A lone histidine sat among the aromatic and aliphatic side chains of this binding site, on a strand of a Bet v I/Major latex protein domain-containing protein from Pentapetalae. The binder was a 121-residue nanobody. None of the designs was made or assayed; all structures and outcomes were computed.

Target: MGVVSYNYESTSPFAPARLFKAFVLEADKAWPIAAPRAIKSIEVEANPGPGSIVKINFVEGLPFQYMKHHIGGHDENKFSYSYSLTEGGPLGDKLEKINYENKFEVAVGGGSVCKSTD

Starting nanobody: QVQLVESGGGLVQAGGSLRLSCAASGFTSYIFAFYWYRQAPGKEREWVAAIYVRGGRTRYADSVKGRFTISRDNAKNTVYLQMNSLKPEDTAVYYCNVFVYGNPPDINFYWGQGTQVTVSA

Predicted complex (target, then binder):
Amino acid sequence: MGVVSYNYESTSPFAPARLFKAFVLEADKAWPIAAPRAIKSIEVEANPGPGSIVKINFVEGLPFQYMKHHIGGHDENKFSYSYSLTEGGPLGDKLEKINYENKFEVAVGGGSVCKSTD
Amino acid sequence: QVQLVESGGGLVQAGGSLRLSCAASGFTSYIFAFYWYRQAPGKEREWVAAIYVRGGRTRYADSVKGRFTISRDNAKNTVYLQMNSLKPEDTAVYYCNVFVYGNPPDINFYWGQGTQVTVSA
Repeated sequence: MGVVSYNYESTSPFAPARLFKAFVLEADKAWPIAAPRAIKSIEVEANPGPGSIVKINFVEGLPFQYMKHHIGGHDENKFSYSYSLTEGGPLGDKLEKINYENKFEVAVGGGSVCKSTD
Repeated sequence: QVQLVESGGGLVQAGGSLRLSCAASGFTSYIFAFYWYRQAPGKEREWVAAIYVRGGRTRYADSVKGRFTISRDNAKNTVYLQMNSLKPEDTAVYYCNVFVYGNPPDINFYWGQGTQVTVSA
């Protein structure tokens, strides 16, 4: 059945390679630092890379305790990556998987645009 | 800066209705979902309703199903809670909550300051 796809963009002053390294390759260190009022810790439940499960633990007092990403893959040359939200978070039901395709691109005037499709 | 402003609270008799609003401004990141929570005196904050930006799907706590309706104005990033058939146990401070979820640096939760709803017998 047809799936409605949503596109959105955001911007950053940092270069695409820097964003990719920090938030895709070194997510376990970078995410808690970038969002300390929301993210307590990141756990990788399988071997790093495609097929791994990344668990995002939220700080106490937030609407959810955790969510899980099933890593689809990433391309370090194109600064692109994919994952599925499969468990936890705002959906709370594994029947409501959301697939994300993301990339970081050079922005006009410098920095990056972060493009996401789900 | 990011702001969430609730409004529409007040005093109402049991059986009455109120409509709460939550205006979200200053967001440069993608909003994933809007939530309403409430906190009665001496109780923990509890979830009431959710609306997901993707697809517009809504969810409700069992205690409010059939009486409360969450809706959103896409153009304004404003969320509403229509509360009908109000009961004294609905008395609480009602909070708007926004979940931002996108690329890793854009994961966050934002809370409003709340609006008081008092339902008299």

Numbering runs sequentially along each chain, not by an antibody scheme, and every change is to the nanobody. At the start, its CDR3 loop reached the target's His69 and nearby hydrophobic residues, while CDR1 and CDR2 met the target's Tyr6, Tyr8 and Pro90. Each design was built on and compared with the best so far, called the parent sequence.

The first change was Ile107→Pro in CDR3, where isoleucine rested against the target's Trp31 and Ile39. The variant's predicted grip tightened greatly, and it became the parent sequence. Proline kept those partners and added the target's Ile56, Phe58 and Met67. Its compact ring probably fitted this hydrophobic patch better while stiffening the loop.

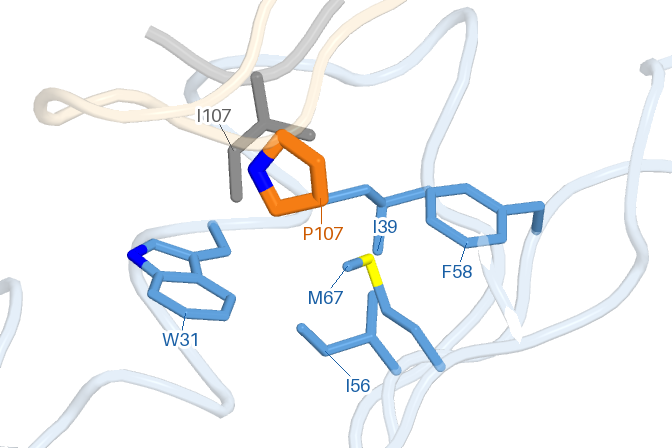
Ile107→Pro beside target Trp31, Ile39, Ile56, Phe58 and Met67, with the old side chain gray, the new one orange and target residues blue. These views use one predicted model apiece and draw its polar contacts as dashes; the text goes by what most predictions agree on, which may be fewer bonds.

Ala33→Glu replaced a CDR1 residue with no steady target contact. Upon this change, the modelled complex formed less readily, and the parent sequence stayed. Glutamate only grazed the target's Pro90, and the binder's Tyr52 lost its packing there. The new charge had no evident partner.

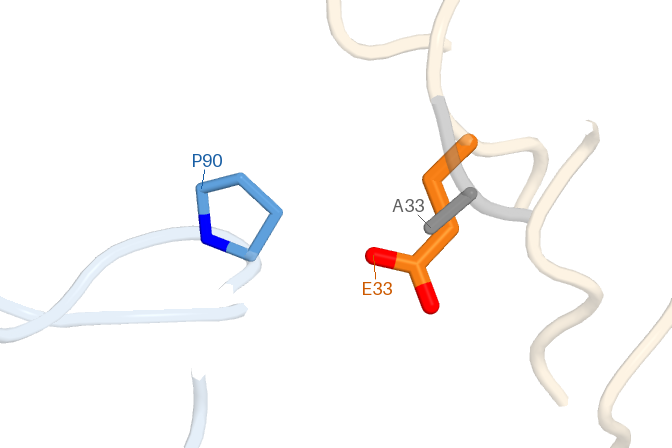
Ala33→Glu near target Pro90.

Next came Tyr30→Thr, Phe99→Tyr and Asn108→Asp. CDR1's Tyr30 lay on the target's Tyr8; in CDR3, Phe99 met the target's Phe64, Met67 and Pro90, and Asn108 its Ala35. For this combination, predicted binding was far lower, with no reliable pose, and it was dropped. Losing a ring at 30 or pushing a hydroxyl into nonpolar surroundings at 99 could have been responsible.

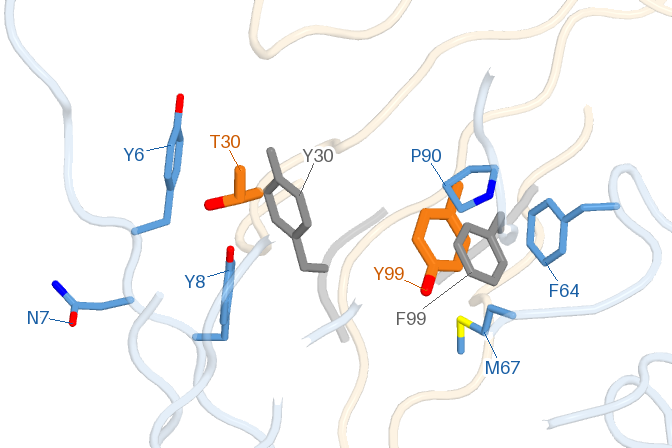
Phe99→Tyr and Tyr30→Thr with target Tyr6, Tyr8, Phe64, Met67 and Pro90.

Another design combined Arg57→Val, Pro105→Trp and Asn108→Leu. CDR2's Arg57 sat near the like charge of target Lys94, while CDR3's Pro105 and Asn108 touched target Phe23 and Ala35, respectively. The computed grip loosened, so the parent sequence stood. Valine made no steady contact, tryptophan spread across the target's Thr11, Ser12, Leu19, Phe23 and Phe104, and leucine reached its Ile39 and Phe58. The binder's Pro107 lost target Ile56, Phe58 and Met67, suggesting that the added bulk displaced it.

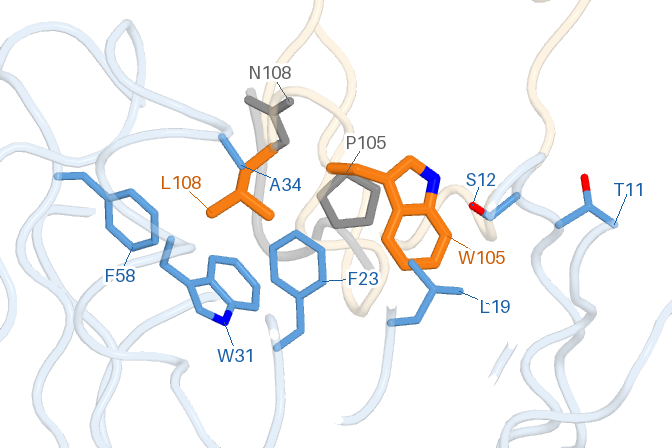
Pro105→Trp and Asn108→Leu with target Thr11, Ser12, Leu19, Phe23, Trp31 and Phe58.

Tyr35→Phe, Tyr52→Ile and Phe109→Tyr altered one aromatic residue in each CDR. Tyr35 touched the target's Pro63, Tyr52 its Pro90, and Phe109 its Ala38, Phe58, Leu62, Pro63 and Phe64. The complex was predicted to form much less readily, and the design was set aside. It could not be placed with confidence, leaving the cause unresolved.

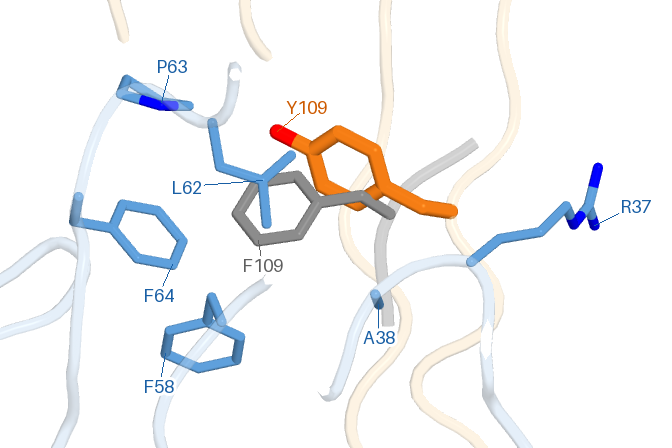
Phe109→Tyr among target Ala38, Phe58, Leu62, Pro63 and Phe64.

Arg54→Gly was paired with Asn97→Val. CDR2's Arg54 lay against the target's Tyr6 and formed a salt bridge with its Asp118, whereas CDR3's Asn97 only brushed target Leu62 and Pro63. For this pair, expected binding was far lower, and neither change was kept. No dependable pose emerged. Losing the salt bridge was a plausible cause, though it was not tested alone.

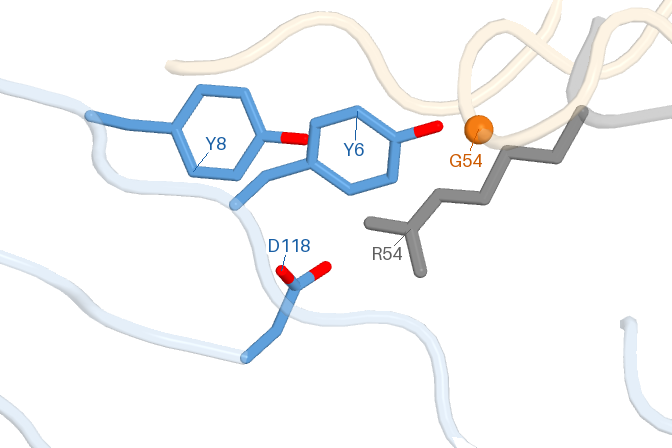
Arg54→Gly with target Tyr6, Tyr8 and Asp118.

Asp106→Tyr and Phe109→Tyr both fell in CDR3, where aspartate skimmed the target's Trp31 and Tyr83 and phenylalanine occupied the patch around its Phe58 and Phe64. The modelled grip loosened, leaving the parent sequence unchanged. Tyr106 gained the target's Phe23, Trp31, Ala34 and Ala35, while Tyr109 lost its Ala38. Elsewhere, binder Tyr101 left target Leu85, Pro107 left target Ile56, and Gly102 lost its backbone hydrogen bond to target Ser116.

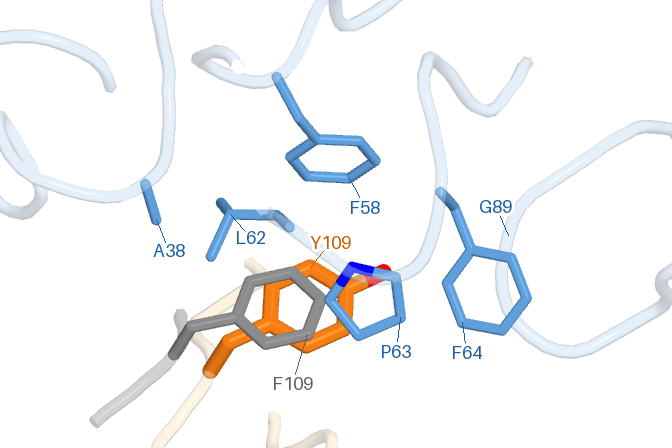
Phe109→Tyr with target Ala38, Phe58, Leu62, Pro63 and Phe64.

Asp106→Tyr was then combined with Tyr35→Ser, which removed the CDR1 ring touching target Pro63. Upon these changes, the computed complex formed less readily, and they were discarded. Serine made no steady contact. Tyr106 packed as before, and the same losses recurred at binder positions 101, 102 and 107, suggesting that its large ring shifted the loop.

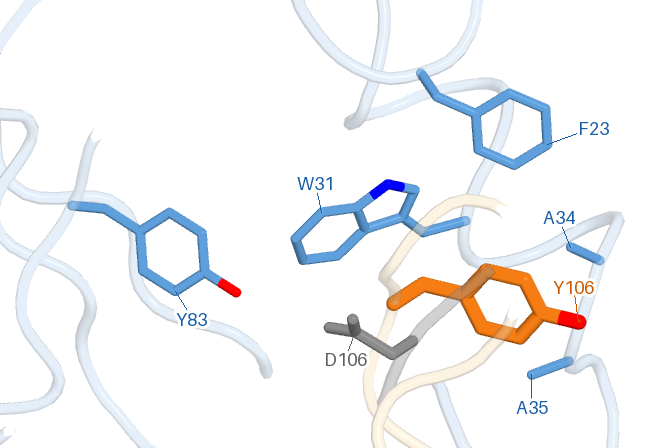
Asp106→Tyr with target Phe23, Trp31, Ala34, Ala35 and Tyr83.

Tyr52→Phe and Tyr101→Glu followed. Tyr52 leaned on the target's Pro90; CDR3's Tyr101 nestled against its Met67, His69, Leu85 and Tyr100 and hydrogen-bonded to His69. Predicted binding was far lower, with no trustworthy pose, and the pair was dropped. Glutamate probably suited this largely nonpolar pocket poorly, although the change at 52 may have contributed.

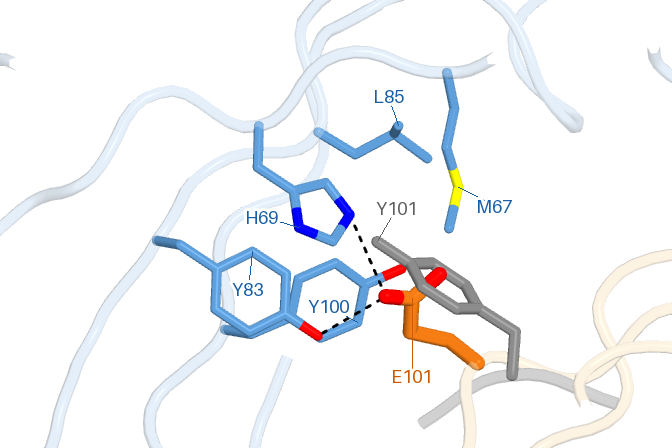
Tyr101→Glu with target Met67, His69, Tyr83, Leu85 and Tyr100.

Gly102→Pro and Asn103→Gly changed adjacent CDR3 residues. Both hydrogen-bonded to the target's Ser116, glycine through its backbone, and asparagine also touched target Ser10. The predicted grip tightened, and this became the parent sequence. Pro102 settled against the target's Tyr8 and Tyr100, with a backbone hydrogen bond to its Ser10, which Gly103 only grazed. Binder Thr28 gained a backbone pairing with target Thr11. A rigid residue beside a flexible one may have given the loop a better-fitting turn, but their shares were inseparable.

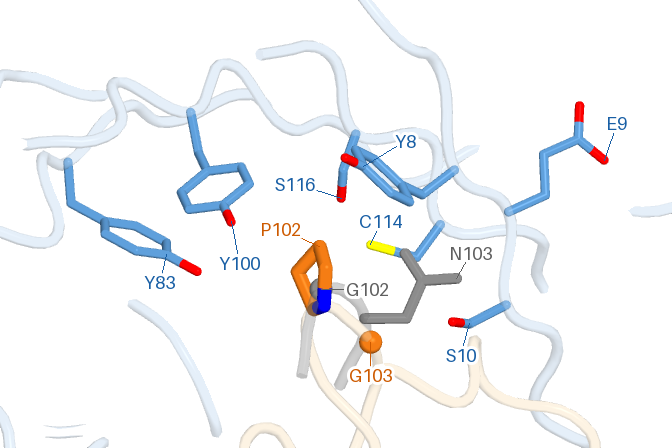
Gly102→Pro and Asn103→Gly with target Tyr8, Ser10, Tyr100 and Ser116.

Ala33→Glu was tried on this new background, where alanine still had no steady contact. The modelled complex formed about as readily, and the change was not adopted. Glutamate again just brushed the target's Pro90, and binder Phe99 picked up target Met67. The contacts did not explain why the earlier penalty vanished.

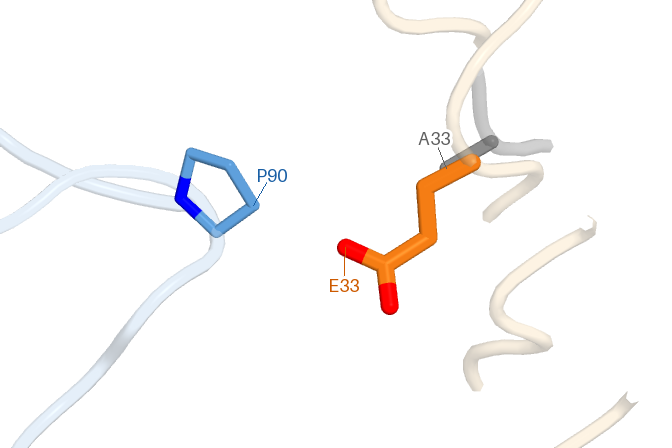
Ala33→Glu beside target Pro90.

Ala33→Glu then accompanied Tyr52→Arg and Asn108→Asp. Alanine was still idle, Tyr52 by now scarcely reached the target's Pro90, and Asn108 rested on its Ala35. For this design, computed binding was higher, and all three changes entered the parent sequence. Arg52 hydrogen-bonded to the backbone of target Pro90, Asp108 stayed on Ala35, and Glu33 made no steady contact. Arginine's long reach offered a plausible explanation, though no design isolated it.

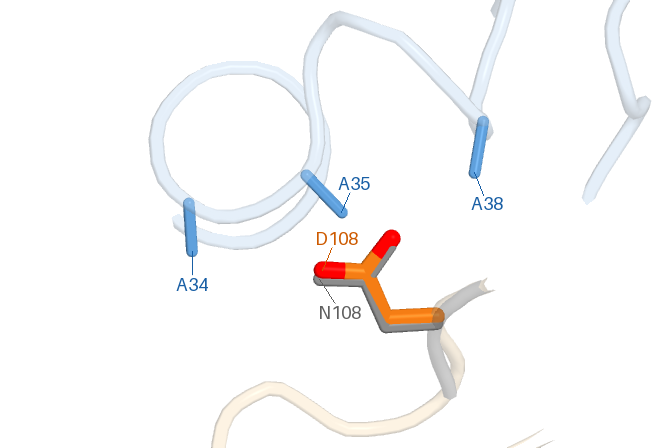
Asn108→Asp with target Ala34, Ala35 and Ala38.

Tyr101→Asn removed the ring that packed against the target's Met67, His69 and Tyr100 and hydrogen-bonded to His69. The expected grip loosened sharply, and tyrosine was retained. Asparagine merely skimmed target Ser10. Binder Pro102 moved from target Tyr8 toward Met67 and His69, evidently without compensating. Together with the glutamate design, this suggested that the pocket needed a large ring and that polarity alone would not do.

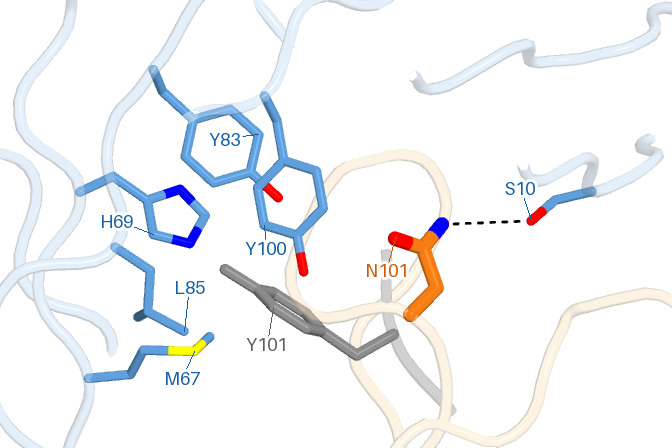
Tyr101→Asn with target Ser10, Met67, His69 and Tyr100.

Thr28→Tyr, Tyr35→Trp and Pro102→Trp each added bulk. CDR1's Thr28 packed and paired backbones with the target's Thr11, Tyr35 touched its Pro63, and Pro102 its Tyr8 and Tyr100. Upon these changes, the complex was predicted to form far less readily, and none was kept. With no credible pose to inspect, crowding remained only a guess.

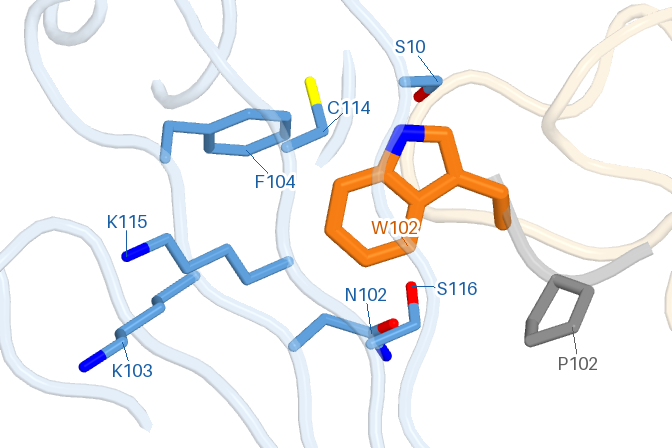
Pro102→Trp with target Ser10, Phe104, Cys114 and Ser116.

Tyr30→Leu came with Asn97→Ser. The tyrosine lay on the target's Tyr6 and Tyr8, and the asparagine lightly touched its Leu62 and Pro63. Modelled binding was lower, so the parent sequence stayed. Leucine kept target Tyr8 but traded Tyr6 for Glu9, and serine had no steady partner. Binder Thr28 lost its backbone pairing, and Pro104 left target Phe23 and Phe104. An aromatic ring may have held CDR1 against the strand better.

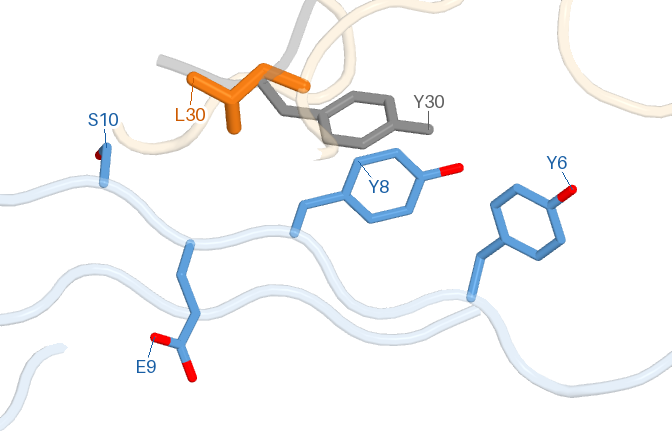
Tyr30→Leu with target Tyr6, Tyr8, Glu9 and Ser10.

Gly103→Leu and Asp106→Pro replaced a CDR3 glycine with no steady contact and an aspartate whose backbone hydrogen-bonded to target Trp31. The predicted grip neither tightened nor loosened appreciably, and the pair was not adopted. Leucine met the target's Tyr8, Glu9 and Cys114 through Ser116, and proline its Phe23, Trp31, Ala34 and Ala35. Lost hydrogen bonds at binder positions 106, 28 and 54 may have offset this packing.

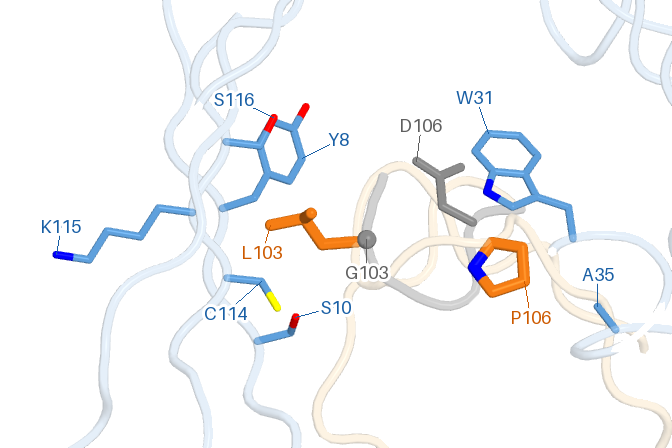
Gly103→Leu and Asp106→Pro with target Tyr8, Trp31, Ala35, Cys114 and Ser116.

Tyr30→Ser, Phe32→Leu and Arg52→Glu were made together. Tyr30 covered the target's Tyr6 and Tyr8, CDR1's Phe32 touched its Pro90, and Arg52 bonded to that proline's backbone. The computed complex formed much less readily, and the design was rejected. Serine kept only target Tyr8, leucine stayed on Pro90, and glutamate made no steady contact. Reduced aromatic packing and the loss of a hydrogen-bond donor probably both mattered.

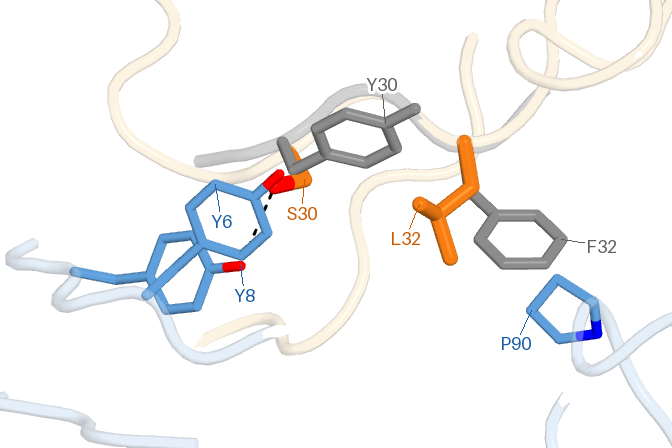
Tyr30→Ser and Phe32→Leu with target Tyr6, Tyr8 and Pro90, the old binder laid onto the new pose.

The best design carried Ala33→Glu, Tyr52→Arg, Gly102→Pro, Asn103→Gly, Ile107→Pro and Asn108→Asp. It was predicted to bind far better than the start, with a confidently modelled interface.

Best nanobody: QVQLVESGGGLVQAGGSLRLSCAASGFTSYIFEFYWYRQAPGKEREWVAAIRVRGGRTRYADSVKGRFTISRDNAKNTVYLQMNSLKPEDTAVYYCNVFVYPGPPDPDFYWGQGTQVTVSA

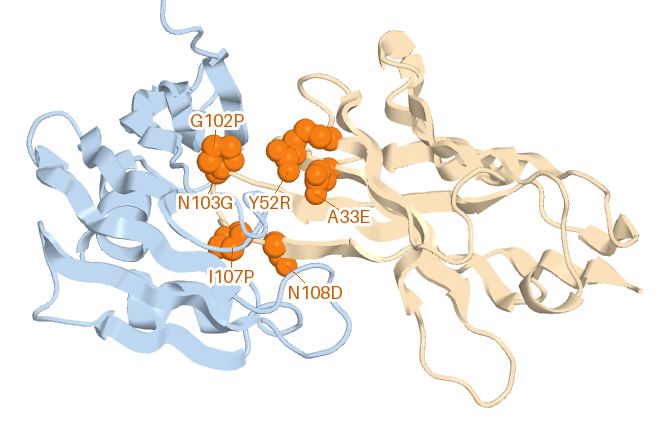
The whole final complex, with the target pale blue, the binder pale orange and side chains that differ from the start as orange spheres.

The predictions favored a compact, proline-rich CDR3 with well-placed aromatic rings. The clearest evidence supported binder Pro107 against the target's Ile56, Phe58 and Met67, and binder Tyr101 at its His69. Combined changes supported the binder's Pro102 and Gly103 near target Tyr8 and Ser10, and Arg52 as a donor to the target's Pro90 backbone. Less directly, the predictions favored keeping the binder's Tyr30 on target Tyr6 and Tyr8, Arg54 at target Asp118, and Phe99 and Phe109 around target Phe64. They disfavored smaller polar or acidic residues at binder position 101 and, more tentatively, large rings at 102, 105 and 106. Extra packing brought no predicted gain when it came at the expense of contacts the loops already held.